Scientist: The target is the ATP synthase epsilon chain from Legionella pneumophila: MSITTHLDIVSAEHEIFSGVVELVVATGELGEIGITPGHAPLLTVLRPGEVRITLQGGTQDIYYVQGGMLEVQPHCVTILADVAERAEHLDEAAALAAKAKAEAAIASKGGDIDYSVAAAELARAVAQIRAIQKTRKKMK

The starting antibody Fv is: VH: EVQLVESGAEVKKPGSSVKVSCKASGYSFRESAIHWVRQAPGQGLEWMGGIVPVFGFPYYAQKFQGRVTITADESTSTAYMELSSLRSEDTAVYYCARTEYTDGLLDIVWGQGTTVTVSS VL: QSALTQPASVSGSLGQSVTISCTGTSSNIGGGYSVSWYQQHPGKAPNLMIYENTRPSGVSNRFSGSKSGNTASLTISGLQAEDEADYYCSSSKSIFSWVFGGGTKLTVL

Predicted structure:
Amino acid sequence: MSITTHLDIVSAEHEIFSGVVELVVATGELGEIGITPGHAPLLTVLRPGEVRITLQGGTQDIYYVQGGMLEVQPHCVTILADVAERAEHLDEAAALAAKAKAEAAIASKGGDIDYSVAAAELARAVAQIRAIQKTRKKMK
Amino acid sequence: EVQLVESGAEVKKPGSSVKVSCKASGYSFRESAIHWVRQAPGQGLEWMGGIVPVFGFPYYAQKFQGRVTITADESTSTAYMELSSLRSEDTAVYYCARTEYTDGLLDIVWGQGTTVTVSS
Amino acid sequence: QSALTQPASVSGSLGQSVTISCTGTSSNIGGGYSVSWYQQHPGKAPNLMIYENTRPSGVSNRFSGSKSGNTASLTISGLQAEDEADYYCSSSKSIFSWVFGGGTKLTVL
Repeated sequence: MSITTHLDIVSAEHEIFSGVVELVVATGELGEIGITPGHAPLLTVLRPGEVRITLQGGTQDIYYVQGGMLEVQPHCVTILADVAERAEHLDEAAALAAKAKAEAAIASKGGDIDYSVAAAELARAVAQIRAIQKTRKKMK
Repeated sequence: EVQLVESGAEVKKPGSSVKVSCKASGYSFRESAIHWVRQAPGQGLEWMGGIVPVFGFPYYAQKFQGRVTITADESTSTAYMELSSLRSEDTAVYYCARTEYTDGLLDIVWGQGTTVTVSS
Repeated sequence: QSALTQPASVSGSLGQSVTISCTGTSSNIGGGYSVSWYQQHPGKAPNLMIYENTRPSGVSNRFSGSKSGNTASLTISGLQAEDEADYYCSSSKSIFSWVFGGGTKLTVL
């Protein structure tokens, strides 16, 4: 019997996942952070990126989280996000279009606010594309 | 070292609003949770809601949905709780509290409390 | 409307042990929610005494916490006059699901 902890992934009061897991890997500010059962309590900020979970029995699922935070308590892990979705449900065509739009905005000579917004949109689009590609690779 | 200093006592009339401030120092304000907990005279503790400043959206206890607004201002390291449509039963001490995990242990610091009296 | 039930009061004599109970449901304490205990003297802010079964730095080893089924317990051994206060349990699944019990007044005789 493997050791597990309870994980909730929630977005705007909607539950995206709730169940027992053997491992959670999320995108922290300084890189990936891995949470195993018994991990010390913490609260940290997440960047837009994938969340990989290992279910009881070893199956892996991939989610996309558009910024948020990770909280670890002794018996429960919570990911709170503005937007969270299963990576397989993301629209690749929309993400590629958003990437192209952000790249075009960065290339234009607009104001400083335009560059900051476009850079954030580019980072989000790249993270979505990466999550989609990892899900596709996992499936074959 | 870590301090939470709340605004001064308030006397309010029924139907008005109150906004209590909580100025934080001695830690990274943007990434720690700030909570609001009240205590009516002779009564127990009641969690009202909280916010993590960098995340930017608050969470509220169901009882206070629609009447409470919790905000944070990173530039001044100050959290706010505003309670509207005041009634006499809102007379209480209002605490802010910062929670964080240090070395795997819950670390919590409380403000000194703000007395709000609602009377006609 | 607290989901956590505590006795309204308990008492004990100097040097004795006393246990304060905090009973929830299978949806909170029984479901693995973390439990904390707070001490509050009159006119003061609450003070964290126990997080699960761990004492913060500076809390006397006379205080201990345990949890079984739907019930958490705070045990205070070697009662001293300064232990006379109100005690609250709380449960939490996350930082935004914080719930307090109704409180227990401890009287030291």

Colleague: Every structure and binding outcome we discuss is a computed prediction, not a measurement.

Scientist: Numbering each chain sequentially, what does light Y51M do?

Colleague: It brings a large predicted loss. In the starting design, our baseline, this framework tyrosine rests against target P41, while the mutant cannot be placed on the target with confidence. A flat ring probably suits proline better than flexible methionine does.

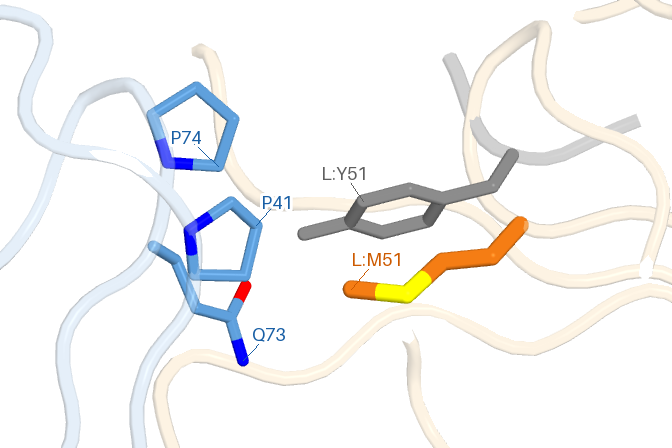
Light Y51M near target P41, Q73 and P74, with the old side chain gray, the new one orange and target residues blue. In every panel, a dashed line is a polar contact in that particular model; the discussion ignores those that don't recur across predictions.

Scientist: What about heavy V52L, in CDR-H2?

Colleague: The predicted loss is again large. Valine sits against target M69, and with leucine no reliable complex emerges. Both are hydrophobic, so the trouble may be leucine's extra length or different branching.

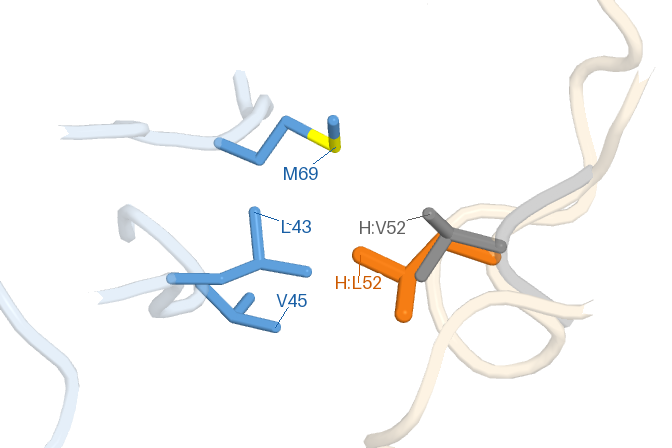
Heavy V52L beside target L43, V45 and M69.

Scientist: How does heavy Y101N fare, in CDR-H3?

Colleague: It suffers a large predicted loss. The tyrosine lies against target P41, L42, L43 and E71, and hydrogen-bonds to E71 and Q73. Asparagine leaves the binding arrangement uncertain. It can form hydrogen bonds too, but presumably lacks the reach and nonpolar surface to serve this whole patch.

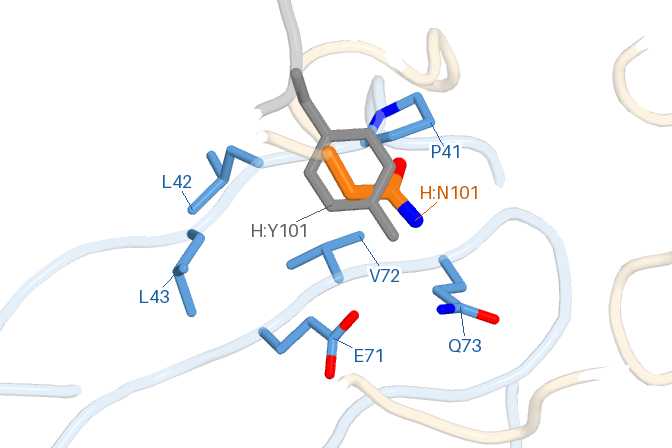
Heavy Y101N, overlaid on the baseline's pose, with target P41, L42, L43, E71 and Q73.

Scientist: And light F96R, in CDR-L3?

Colleague: That gives a large predicted gain and becomes the baseline. Phenylalanine touches target M69 and L80. Arginine gives up M69, keeps L80, and adds contact with target V10 and a salt bridge to target D8. Light I95 shifts from target L43 to L80, while heavy F55 loses target G68 and light S94 loses target T78. Arginine seems to suit a spot where an acid borders hydrophobic residues, offering both a charged tip and a nonpolar stem.

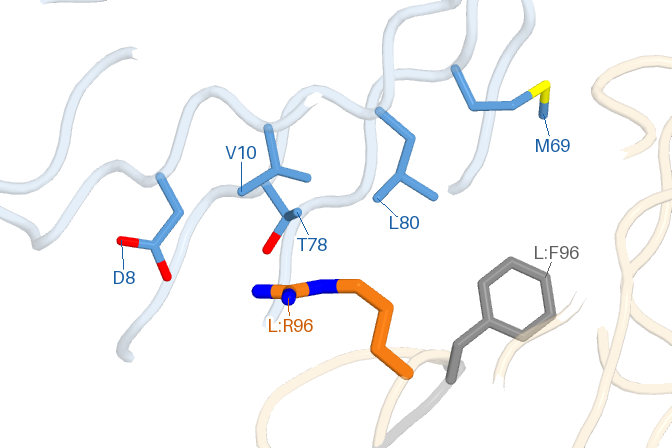
Light F96R among target D8, V10, M69, T78 and L80.

Scientist: What happens with light R96K?

Colleague: A predicted loss, so arginine stays. Lysine retains target L80 but loses V10 and the D8 salt bridge, although heavy F55 and light S94 recover their lost contacts. Positive charge alone appears insufficient, and arginine's longer reach and broad, flat tip may matter.

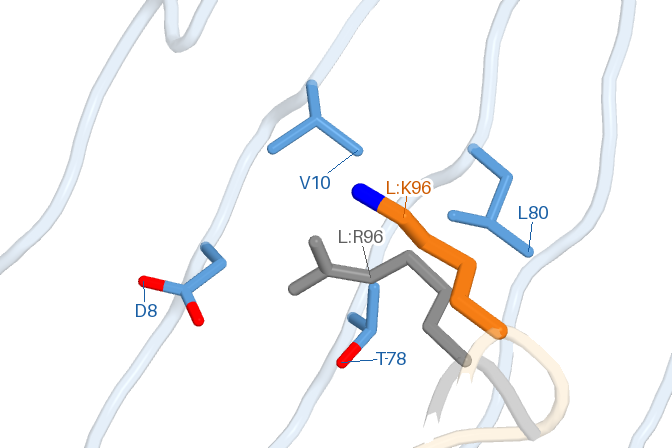
Light R96K with target D8, V10, T78 and L80.

Scientist: Where does light S34Q, in CDR-L1, come out?

Colleague: About level with the baseline in the predictions, so serine remains. Both residues touch target P74, but glutamine drops the hydrogen bond to target Q73, and heavy Y101 loses its bond to target E71. New contacts from light Y33 to target H75 and C76 may compensate.

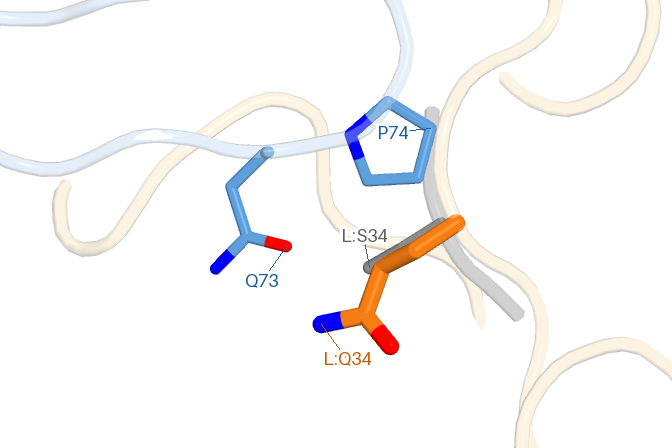
Light S34Q next to target Q73 and P74.

Scientist: What is the effect of light K93W, in CDR-L3?

Colleague: This mutant shows a predicted loss. Tryptophan keeps the contact with target C76 and adds H6, but a hydrogen bond replaces lysine's salt bridge to target D8. Light Y51 gains target Q73 and P74, while heavy Y101 loses target L43 and its bond to E71. The added contacts apparently cannot repay the lost charge pairing and the disturbance at heavy Y101.

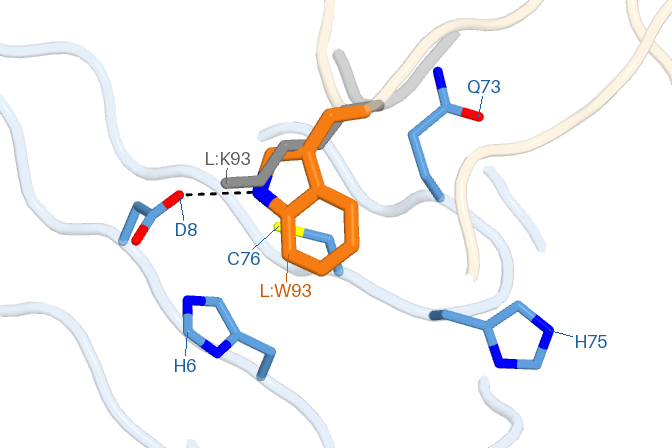
Light K93W near target H6, D8, Q73, H75 and C76.

Scientist: And light N53S, in CDR-L2?

Colleague: Predicted binding is essentially unchanged, and the edit is not kept. Neither residue holds a steady contact with the target. Heavy F55 regains target G68, to no evident benefit.

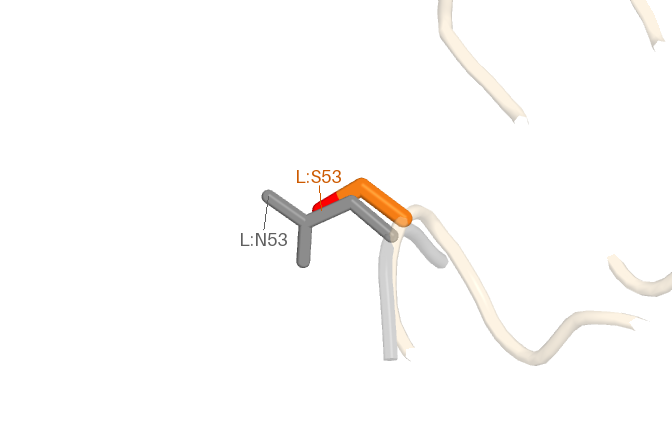
Light N53S, with no target residue close enough to draw.

Scientist: What does heavy D107E do in CDR-H3?

Colleague: It yields no clear predicted gain or loss, so the baseline stands. Neither acid engages the target consistently. Elsewhere, light Y51 gains a hydrogen bond to target Q73, while heavy Y101 loses target L43 and its bond to E71. Those same losses accompany light K93W, which suggests the missing salt bridge matters more in that mutant.

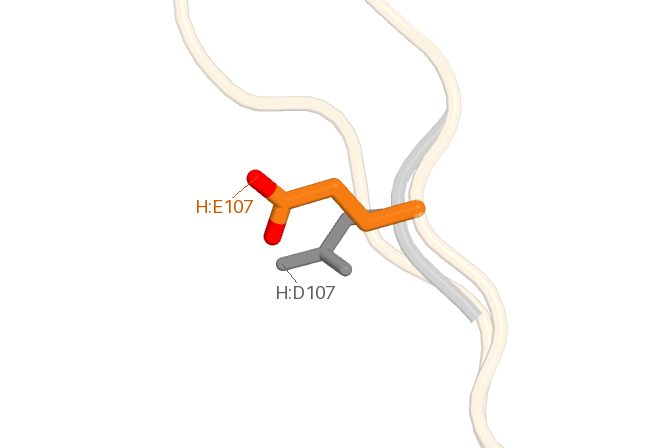
Heavy D107E, with no target residue within drawing range.

Scientist: How about heavy E100T, in the same loop?

Colleague: It earns a predicted gain and joins light R96 in the baseline. Glutamate has no steady target contact, and threonine only grazes target L43. Heavy Y101 now presses against target E71 and light S94 regains target T78, while light S34 leaves target P74. The direct contact explains little. Removing a negative charge near a partly hydrophobic, partly acidic surface may help the loop settle.

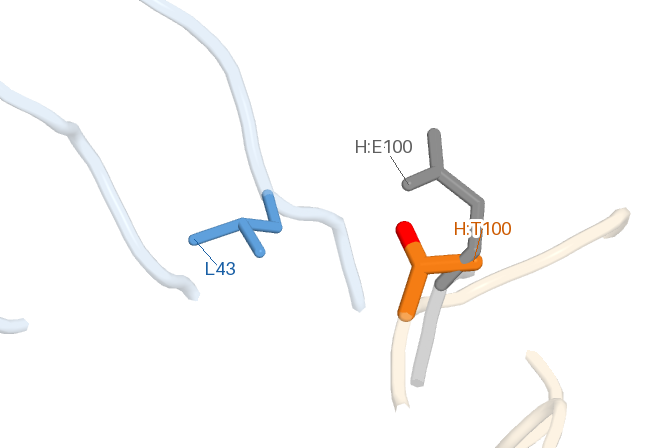
Heavy E100T beside target L43.

Scientist: What comes of light I95R, in CDR-L3?

Colleague: A large predicted loss follows. Isoleucine nestles against target E71 and L80, with a backbone hydrogen bond to E71, whereas the mutant has no dependable docked structure. Arginine could in principle pair with that acid, but a compact hydrophobic side chain probably fits better and keeps the backbone in place.

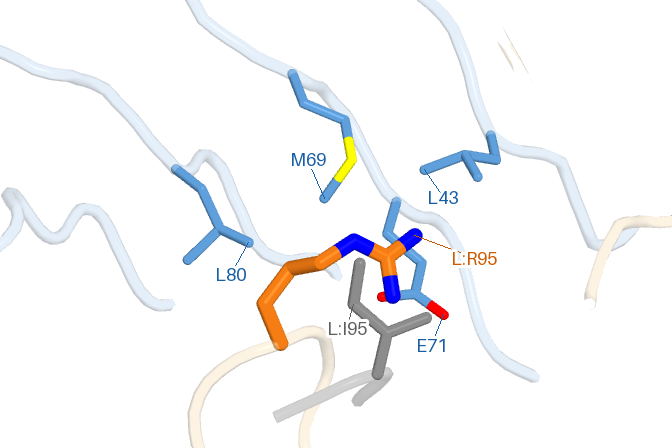
Light I95R among target L43, M69, E71 and L80.

Scientist: And light G32N, in CDR-L1?

Colleague: The result is a predicted gain, and the edit enters the baseline. Glycine scarcely reaches target H75, while asparagine lies against both H6 and H75. Light E52 and framework residue light K67 also gain hydrogen bonds to target H75. A small polar side chain seems to fill unused space beside these histidines.

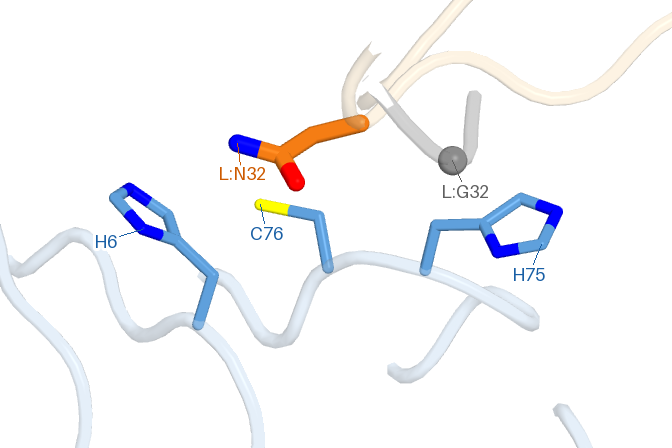
Light G32N with target H6, H75 and C76.

Scientist: How does heavy F55L, in CDR-H2, compare?

Colleague: The prediction hardly moves, and phenylalanine stays. Its ring covers target G68, M69, L80, A81 and D82. Leucine keeps the first three, and heavy F57 picks up target A81. Hydrophobic coverage may count for more here than aromaticity.

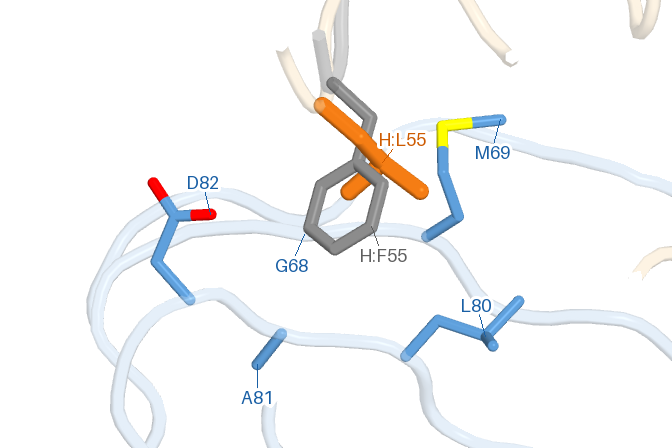
Heavy F55L near target G68, M69, L80, A81 and D82.

Scientist: What about heavy Y101K?

Colleague: That edit causes a large predicted loss. Tyrosine still spans target P41, L42, L43, E71 and Q73, and lysine gives no trustworthy placement, despite the acid nearby. Like asparagine, it lacks the ring and hydroxyl that seem to let tyrosine pack and hydrogen-bond at once.

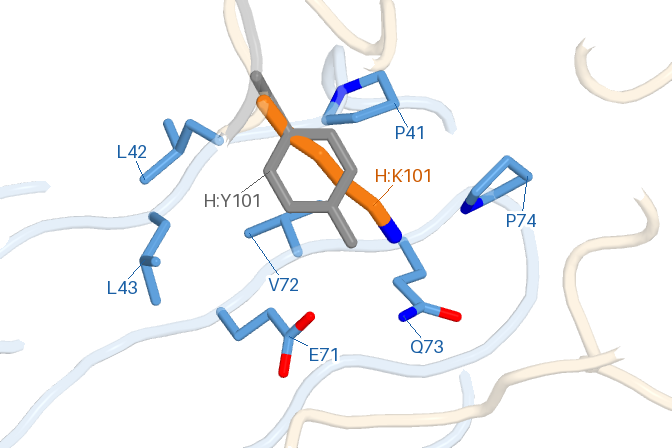
Heavy Y101K, overlaid on the baseline's pose, with target P41, L42, L43, E71 and Q73.

Scientist: Which design is best overall?

Colleague: The one carrying light F96R, heavy E100T and light G32N. It shows a large predicted gain over the start and a confidently modelled interface. Its sequence is: VH: EVQLVESGAEVKKPGSSVKVSCKASGYSFRESAIHWVRQAPGQGLEWMGGIVPVFGFPYYAQKFQGRVTITADESTSTAYMELSSLRSEDTAVYYCARTTYTDGLLDIVWGQGTTVTVSS VL: QSALTQPASVSGSLGQSVTISCTGTSSNIGGNYSVSWYQQHPGKAPNLMIYENTRPSGVSNRFSGSKSGNTASLTISGLQAEDEADYYCSSSKSIRSWVFGGGTKLTVL

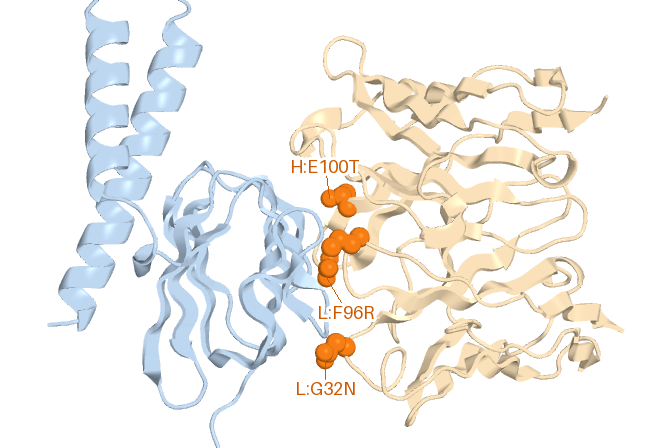
The final complex, with the target pale blue, the binder pale orange and side chains that differ from the start as orange spheres.

Scientist: So what does this target want from a binder?

Colleague: The predictions favor snug hydrophobic contact around target M69 and L80, supplied by heavy V52, light I95 and either phenylalanine or leucine at heavy 55. They favor tyrosine at heavy 101, bridging the target's P41 to L43 stretch and its polar E71 and Q73, and at light 51, beside the target's prolines. Target D8 is best served by salt bridges from light K93 and light R96. Asparagine at light 32 suits target H6 and H75, and threonine is preferred to glutamate at heavy 100.

They argue against removing those tyrosine rings, giving up either salt bridge to target D8, or putting a long positive side chain at light 95 or heavy 101 merely because target E71 is close. Even conservative edits, such as leucine at heavy 52 or lysine for arginine at light 96, carry a predicted loss, so shape appears to matter alongside charge and hydrophobicity.